Antibody Fv design against a MIP18 family-like domain

The binder, an antibody Fv, covers a patch of loops and flanking helices on a MIP18 family-like domain-containing protein from Alphaproteobacteria. The surface mixes nonpolar side chains with acidic groups and exposed backbone. Every structure and binding effect described here is computed rather than measured.

Target sequence: MTEQAPPLEGTPLIAPSSTEHPLYDSVVEACRSVYDPEIPVNIYDLGLVYTIRIDDEGAVDVTMTLTAPGCPVAGEMPGWVAAAIEPLPGVKQVDVDLTWEPQWGMEMMSDEARLELGFM

Starting design: VH: EVQLVQSGPEVKKPGASIKVSCRASGYTYSSLNPTWVRQAPGQGLEWMGWIIGLLDKANSAQKFQGRVTMTTDTSTSTAYMEVRSLRSDDTAVYYCARNDPDVPLPFSLAYWGQGTLVTVSS VL: DIVMTQSPLSLPVTLGQPASISCRSSRGLLESNGNTFLNWFQQRPGQSPRRLIHNVSNRASGVPDRFSGSGSRTDFTLKISRVEAEDVGVYYCMQTLEQPLTFGQGTKVEIK

This is the structural model for those sequences.
């Protein structure tokens, strides 16, 4: 029986994140304010945020996915994420990109999300 | 326009089962995550549970566990809720409800079916 | 379970006058990221519930601005600034912080 650790942000799924940047924790908390309309978990704990990159100028680049590709209504979520990050002090610009590689699965949820949904 | 259409009213005897259907239309997206709520005559609203159709995982209030089964059929955009071993105090209007996809918060319950009256009497 | 308590349970009002409905939760509904998981619903006689407000104060599309919500943590209020005849019905608060989701008992608004 082998249980893989949940993916950590910036792990080999996609490029590393700017975890040492002073704004990093604030950006993560902004992502936690955004919920999936159908699954009652914030998008960060759901595992939809793949990378957070922040440069020295305060430009923020988020790479994320959705639980199902091709849903036009769910496509509003990148805008919700950008709107949550933009007002943070020190943030100059926010870009949020969608990716479908790797495809999201339940294994990407945090342990807290899995417990709340009753998978543990 | 988003609509939830439920099956019609039913009269059942104690000990029987009831399966209420809830058909969604007007969605551009096939995920079915309805919440089920009931309302006994003259009483308030009572949450029964919900199903995450994507994950095939149902969560129900403890008082219904063991008696209630919630399922979905994405090919027909229909959700089902079954109550077994009916008692007279299960007489109620049963509602399905769904979240507003434009609200980034859980359980917004923006869309409600018309309700299904289930009467349990001998 | 989070208990939601509404007051009053019956609210006779005069047309054109304000109405105020209180809802209290047994635990705080504020999440650390600033969201507060409190919704309001209206149920007109013979109809399904209709969402009025989510997140304490955000009106749903098509809800008149005479409806407003306020409050924090455990104490919440729904106000109708000028009651109209179509506002007759039962109003429910609901918490969505944790399952089981729970409603208040309802407040019946009627014209006296």
């Amino acid at each position: 029986m082998t249980e893989q650790a949940p993916p950590l942000e910036g792990t080999p799924l996609i490029a590393p994140s700017s975890t040492e940047h002073p704004l990093y924790d604030s950006v993560v908390e902004a992502c936690r304010s955004v919920y999936d309309p159908e699954i009652p978990v914030n998008i960060y704990d759901l595992g939809l945020v793949y990378t957070i990159r922040i440069d020295d100028e305060g430009a923020v680049d988020v790479t994320m996915t959705l639980t199902a590709p091709g849903c036009p209504v769910a496509g509003e979520m990148p805008g919700w994420v950008a709107a949550a990050i933009e007002p943070l002090p020190g943030v100059k610009q926010v870009d949020v990109d969608l990716t479908w590689e790797p495809q999201w699965g339940m294994e990407m949820m945090s342990d807290e999300a899995r417990l709340e949904l009753g998978f543990m | 326009e988003v609509q939830l259409v439920q099956s019609g009213p039913e009269v059942k005897k104690p000990g029987a089962s009831i399966k209420v259907s809830c058909r969604a239309s007007g969605y551009t997206y096939s995920s079915l995550n309805p919440t089920w709520v009931r309302q006994a005559p003259g009483q308030g609203l009572e949450w029964m549970g919900w199903i995450i159709g994507l994950l095939d995982k149902a969560n129900s209030a403890q008082k219904f566990q063991g008696r209630v089964t919630m399922t979905t059929d994405t090919s027909t955009s229909t959700a089902y809720m079954e109550v077994r071993s009916l008692r007279s105090d299960d007489t109620a209007v049963y509602y399905c409800a769904r979240n507003d996809p434009d609200v980034p918060l859980p359980f917004s319950l923006a869309y409600w079916g018309q309700g299904t009256l289930v009467t349990v009497s001998s | 379970d989070i208990v939601m308590t509404q007051s009053p349970l019956s609210l006779p009002v005069t047309l054109g006058q304000p109405a105020s409905i209180s809802c209290r939760s047994s635990r705080g509904l504020l999440e650390s990221n600033g969201n507060t998981f409190l919704n309001w619903f209206q149920q007109r006689p013979g109809q399904s519930p209709r969402r009025l407000i989510h997140n304490v104060s955000n009106r749903a599309s098509g809800v008149p601005d005479r409806f407003s919500g306020s409050g924090s943590r455990t104490d919440f209020t729904l106000k109708i600034s000028r009651v109209e005849a179509e506002d007759v019905g039962v109003y429910y608060c609901m918490q969505t912080l944790e399952q089981p989701l729970t409603f208040g008992q309802g407040t019946k608004v009627e014209i006296k």

Residues are numbered sequentially along each chain, not by an antibody scheme. At the start, the heavy-chain CDRs surround the target loop from Tyr35 to Pro40, with CDR-H2 also reaching target Met106 and Phe119. Light-chain CDR-L1 meets target Arg32, Ser33 and Tyr35.

Variant 1. The predicted effect of heavy-chain Tyr29Phe, in CDR-H1, on binding is neutral. Tyrosine rests against target Cys71, while phenylalanine, lacking the hydroxyl, also reaches Ala68 and Pro72. The wider contact brings no clear benefit, and the starting design is kept.

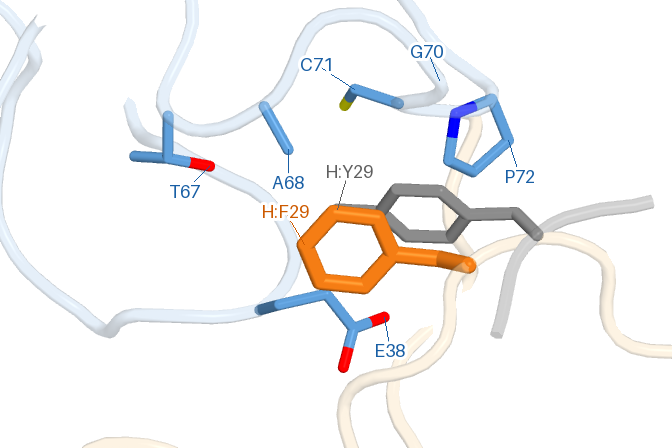
Heavy-chain Tyr29Phe, with the old side chain in gray, the new one in orange and target residues, including Ala68, Cys71 and Pro72, in blue. The close-ups each come from a single predicted structure, whose polar contacts are dashed; a bond that most other predictions lack is treated as absent in the text.

Variant 2. Heavy-chain Asn99Asp, in CDR-H3, is predicted to be a wash. Asparagine hydrogen-bonds to the backbone of target Pro37, whereas aspartate finds no stable partner. Target Glu38 also loses its salt bridge to heavy-chain Arg98 and a hydrogen bond to heavy-chain Asn33, perhaps through charge repulsion. New packing against target Pro37 and Ile39 may compensate.

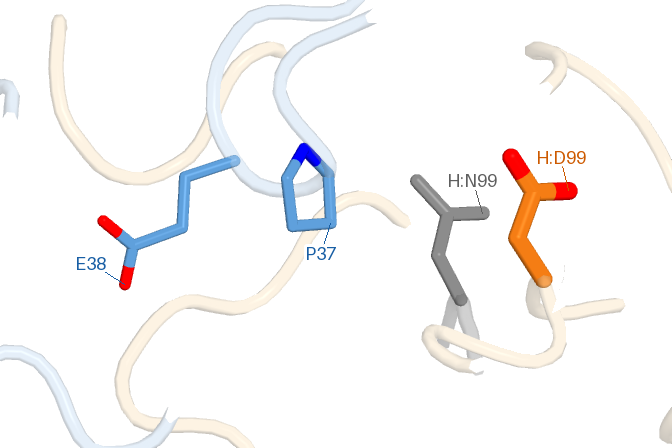
Heavy-chain Asn99Asp beside target Pro37 and Glu38.

Variant 3. With heavy-chain Val103Lys in CDR-H3, the binder is expected to bind about as well as before. Valine only grazes target Pro37 and Trp80, and lysine makes no lasting contact. Polar links to target Pro37 and Glu38 are lost, possibly offset by more CDR-H2 packing and a hydrogen bond from light-chain Gln99 to the backbone of target Glu116.

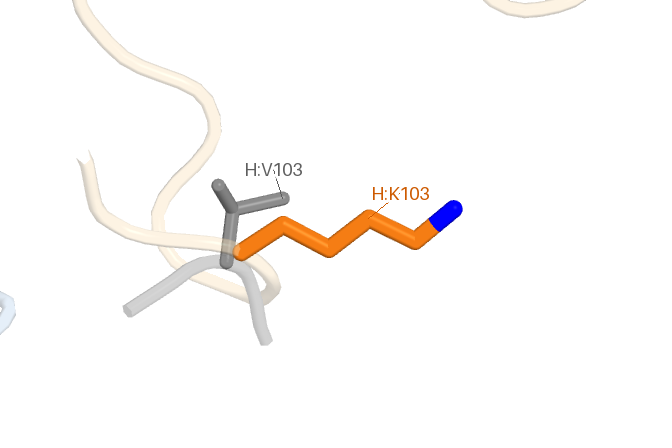
Heavy-chain Val103Lys, with no target residue near enough to show.

Variant 4. The modelled effect of heavy-chain Phe107Tyr, in CDR-H3, is neutral. Either ring lies against target Pro40, and the added hydroxyl gains no hydrogen bond to the target. The ring appears to be the useful part.

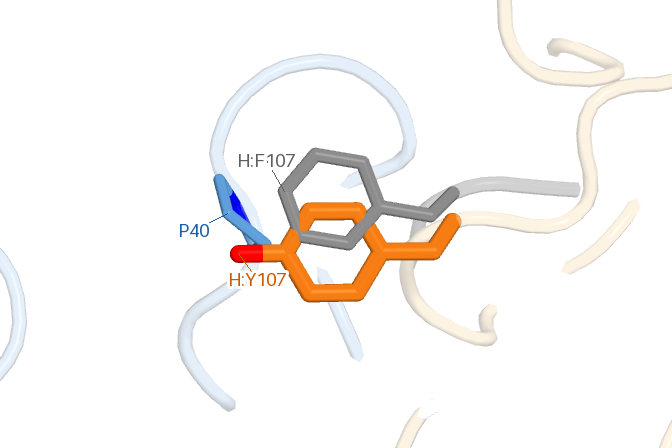
Heavy-chain Phe107Tyr beside target Pro40.

Variant 5. Heavy-chain Leu54Val and Leu55Gly, together with light-chain Asn33Glu, are predicted to be a large setback. Beforehand, heavy-chain Leu54 skims target Ile39, Thr67 and Trp104, and heavy-chain Leu55 sits against target Met106 and Phe119. Light-chain Asn33 hydrogen-bonds to the backbone of target Arg32. The variant cannot be placed reliably on the target, so its contacts are unknown. Less nonpolar bulk in CDR-H2 or a new charge in CDR-L1 could be responsible, but these effects cannot be separated.

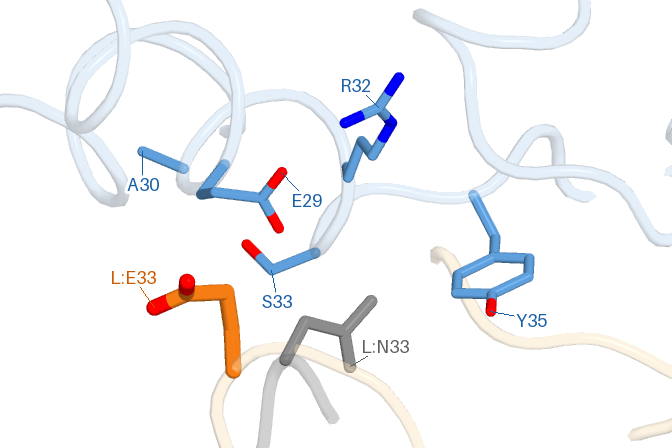
Light-chain Asn33Glu with target Glu29, Arg32, Ser33 and Tyr35.

Variant 6. With heavy-chain Asp102Ile in CDR-H3, predicted binding stays about the same. Aspartate makes marginal contact with target Val73 and Trp80, and isoleucine is similarly loose against Glu76 and Trp80. Exchanging the charge for a branched nonpolar group achieves little, and the starting design remains the best design so far.

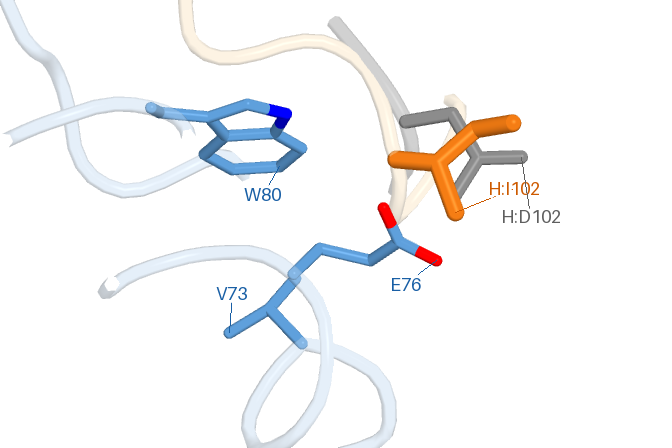
Heavy-chain Asp102Ile with target Val73, Glu76 and Trp80.

Variant 7. The predicted effect of heavy-chain Leu55Trp, in CDR-H2, on binding is favorable. Leucine contacts target Met106 and Phe119. Tryptophan keeps both and extends to Ile39, Trp104 and Met109. The broad indole probably fills this aromatic, methionine-rich patch more completely, outweighing a lost hydrogen bond between heavy-chain Asn33 and the side chain of target Glu38. The replacement is carried forward.

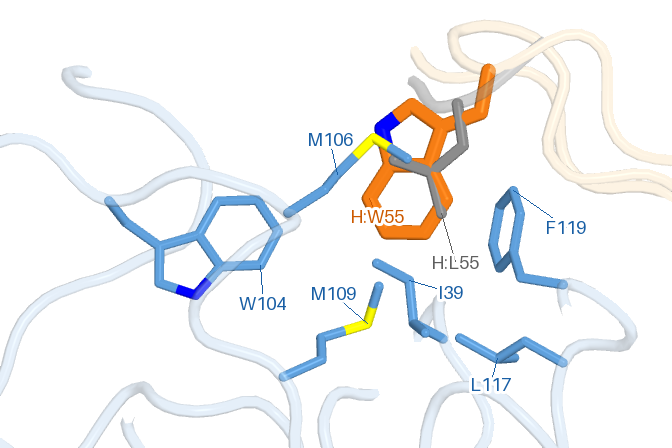
Heavy-chain Leu55Trp among target Ile39, Trp104, Met106, Met109 and Phe119.

Variant 8. Heavy-chain Asn33His and Asn99Phe, combined with light-chain Asn33Ser, are a major predicted setback. In the best design so far, these asparagines hydrogen-bond to the target backbone at Glu38, Pro37 and Arg32, respectively. No dependable arrangement of the complex emerges after the change. Disturbing several backbone bonds at once is a plausible cause, though no single replacement can be blamed.

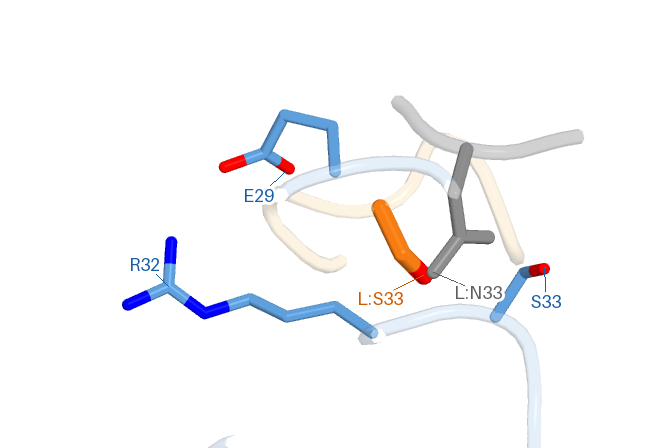
Light-chain Asn33Ser with target Glu29, Arg32 and Ser33.

Variant 9. With heavy-chain Tyr29Val in place, the binder is expected to hold the target about equally well. In the best design so far, the tyrosine leans on target Pro72, while the shorter valine has no persistent contact. This CDR-H1 ring seems to contribute little.

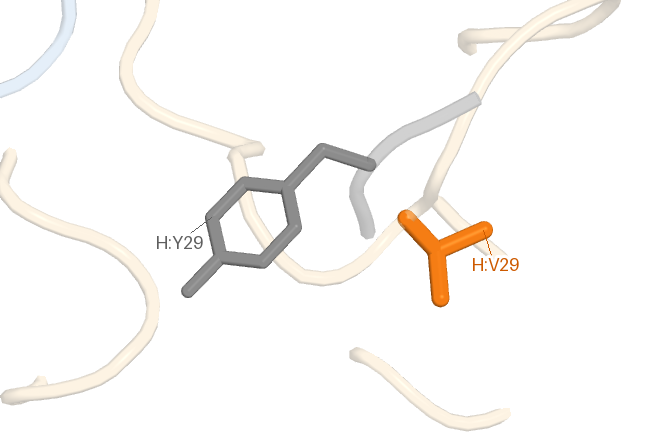
Heavy-chain Tyr29Val, with the old binder overlaid on the new pose and no target residue near enough to show.

Variant 10. The computed effect of heavy-chain Asp102Tyr on binding is favorable. Aspartate only brushes target Trp80, whereas tyrosine settles against Val73 and Glu76. Since isoleucine also removes the charge but brings no gain, the benefit probably comes from the reach and flat face of the ring. Heavy-chain Tyr102 joins Trp55 in the best design so far.

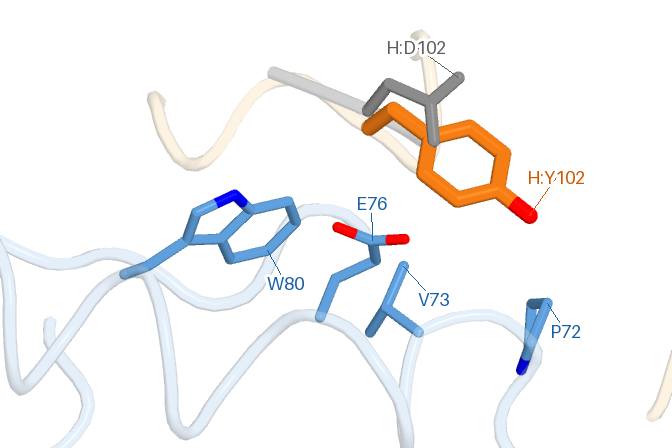
Heavy-chain Asp102Tyr with target Pro72, Val73, Glu76 and Trp80.

Variant 11. Heavy-chain Ile52Val, in CDR-H2, is predicted to be a setback. Isoleucine lightly touches target Ile39 and Leu117, and valine actually makes firmer contact, with Ile39 and Phe119. However, heavy-chain Asn33 and Lys57 lose their hydrogen bonds to the target backbone at Glu38 and Gly118. The smaller side chain may let the interface shift at their expense. Isoleucine stays.

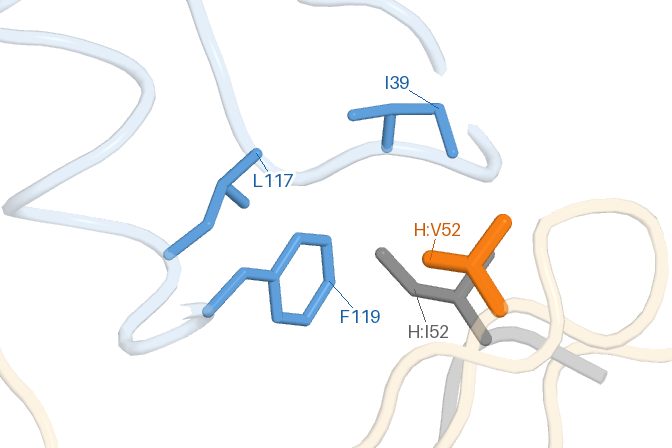
Heavy-chain Ile52Val with target Ile39, Leu117 and Phe119.

Variant 12. With light-chain Asn35Phe in CDR-L1, the binder is predicted to bind worse. Asparagine hydrogen-bonds to the backbone of target Ser33, which the phenyl ring cannot do and only skirts. Heavy-chain Asn33 and Pro104 also lose their bonds to the target backbone at Glu38 and Tyr35. New CDR-H3 contacts with target Pro72 apparently fail to compensate, and the replacement is dropped.

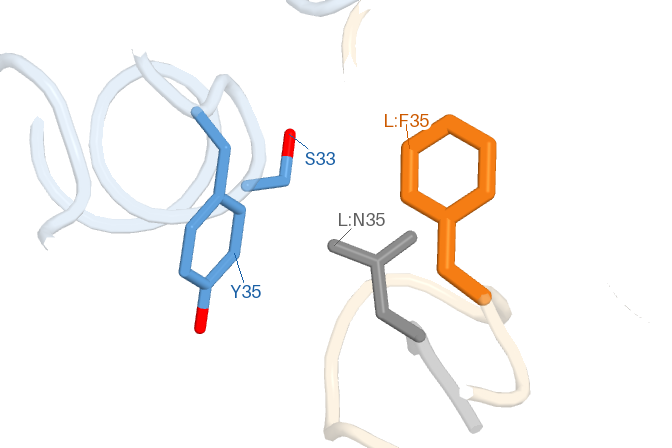
Light-chain Asn35Phe beside target Ser33 and Tyr35.

Variant 13. The predicted effect of heavy-chain Asn33Ser, in CDR-H1, is neutral. Asparagine hydrogen-bonds to the backbone of target Glu38, while serine simply rests against that residue. The smaller polar side chain is tolerated, but the best design so far is unchanged.

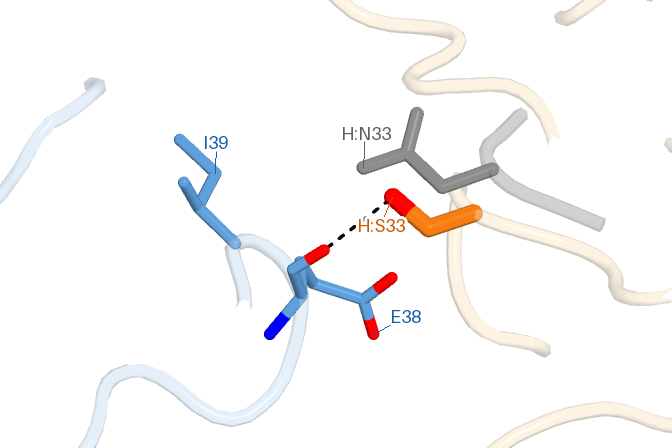
Heavy-chain Asn33Ser beside target Glu38 and Ile39.

Variant 14. Heavy-chain Pro106Gly, in CDR-H3, is modelled as a large setback. Proline fits against target Tyr35 and Pro40, and glycine scarcely reaches either. Hydrogen bonds from heavy-chain Asn99 to target Pro37 and from light-chain Glu31 to target Tyr35 also disappear. Proline probably supplies both a packing surface and the stiffness that positions neighboring contacts, and it is retained.

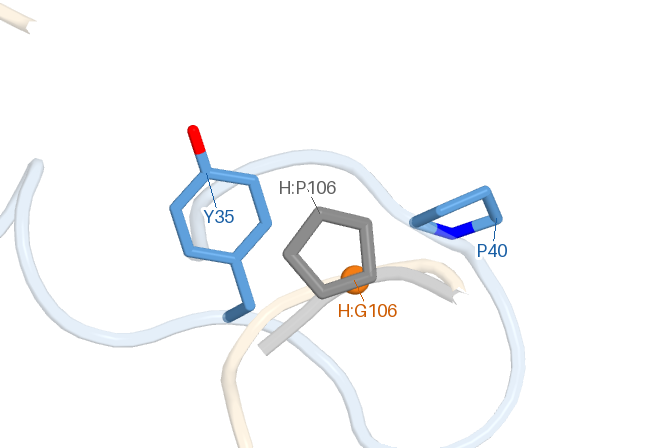
Heavy-chain Pro106Gly with target Tyr35 and Pro40.

Variant 15. With heavy-chain Leu32Phe, Asn33Ser and Pro34Ile together in CDR-H1, the binder is expected to bind better. Position 32 goes from no stable contact to a light touch on target Glu38, and position 34 has no steady contact before or after. Serine keeps the asparagine's bond to the Glu38 backbone and adds one from its own backbone to Glu38. Heavy-chain Trp55 also gains contact with target Leu117. Because Asn33Ser alone is neutral, one or both flanking replacements seem necessary, perhaps to reshape the loop. All three are carried forward.

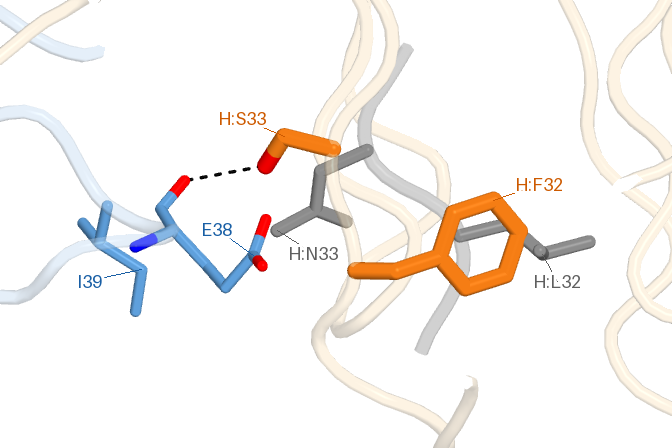
Heavy-chain Asn33Ser and Leu32Phe with target Glu38 and Ile39.

Variant 16. Heavy-chain Tyr29Ser is a wash in the predictions. Tyrosine lies against target Cys71 and Pro72, while serine hardly reaches Pro72. As with phenylalanine and valine, the amount of contact here seems to matter little. Tyrosine remains.

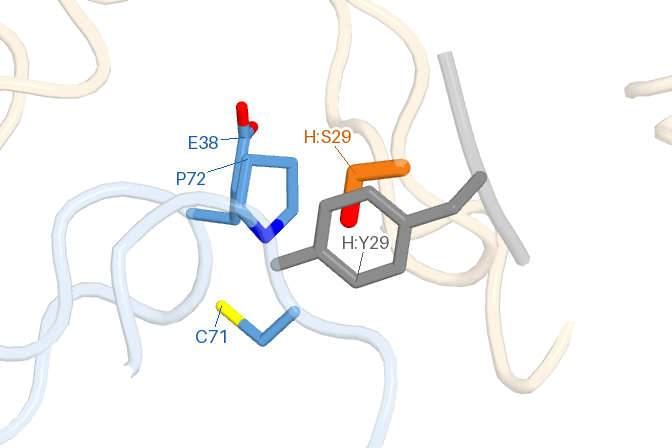
Heavy-chain Tyr29Ser with target Glu38, Cys71 and Pro72.

Variant 17. The combined effect of heavy-chain Phe32Val, Asn99Arg and Pro104Thr on predicted binding is strongly detrimental. Valine loses the light touch on target Glu38. Arginine lies against target Pro37 and bonds to the backbone of Asp36 instead of that of Pro37. Threonine keeps the contact with target Trp80 but loses the backbone-to-backbone bond with Tyr35. The backbone of heavy-chain Ser33 also releases target Glu38. The fit along this target loop is probably disturbed, though each replacement's share is unknown, and none is kept.

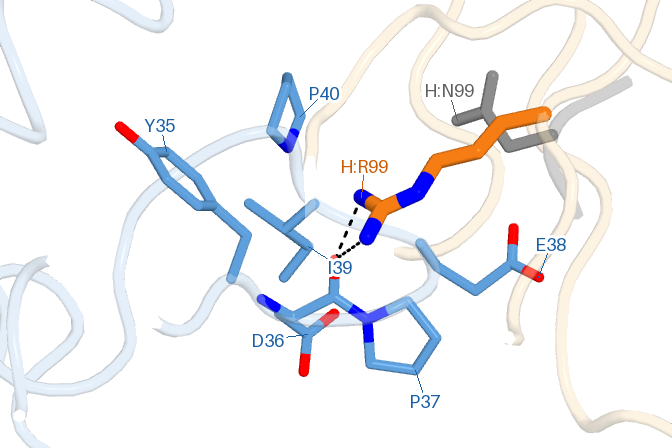
Heavy-chain Asn99Arg with the target loop from Tyr35 to Pro40.

The best design overall is variant 15, which carries heavy-chain Leu32Phe, Asn33Ser, Pro34Ile, Leu55Trp and Asp102Tyr with an unchanged light chain. It is predicted to bind far better than the starting design, with moderate confidence in the modelled interface.

Final design: VH: EVQLVQSGPEVKKPGASIKVSCRASGYTYSSFSITWVRQAPGQGLEWMGWIIGLWDKANSAQKFQGRVTMTTDTSTSTAYMEVRSLRSDDTAVYYCARNDPYVPLPFSLAYWGQGTLVTVSS VL: DIVMTQSPLSLPVTLGQPASISCRSSRGLLESNGNTFLNWFQQRPGQSPRRLIHNVSNRASGVPDRFSGSGSRTDFTLKISRVEAEDVGVYYCMQTLEQPLTFGQGTKVEIK

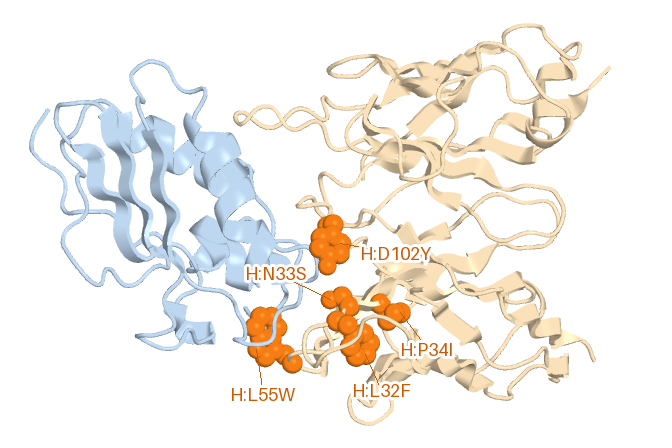
The final complex, with the target in pale blue, the binder in pale orange and side chains that differ from the start as orange spheres.

The predictions favor large aromatic side chains at two sites: tryptophan at heavy-chain 55, for the nonpolar patch around target Trp104, Met106 and Phe119, and tyrosine at heavy-chain 102, against target Val73 and Glu76. On the central target loop, they favor heavy-chain Pro106 against Tyr35 and Pro40, and the heavy-chain Phe32, Ser33 and Ile34 combination beside Glu38, which also pairs with heavy-chain Arg98. Phenylalanine or tyrosine serves at heavy-chain 107, while heavy-chain 29 and 103 tolerate the replacements tried.

The preferred design also holds the target backbone through heavy-chain Lys57, Asn99 and Pro104 and light-chain Asn33 and Asn35, although losing one such bond is sometimes tolerated. The predictions argue against glycine at heavy-chain 106, shortening heavy-chain Ile52 to valine, phenylalanine at light-chain 35, and combined replacements that strip bulk from CDR-H2 or disturb several backbone-binding residues at once.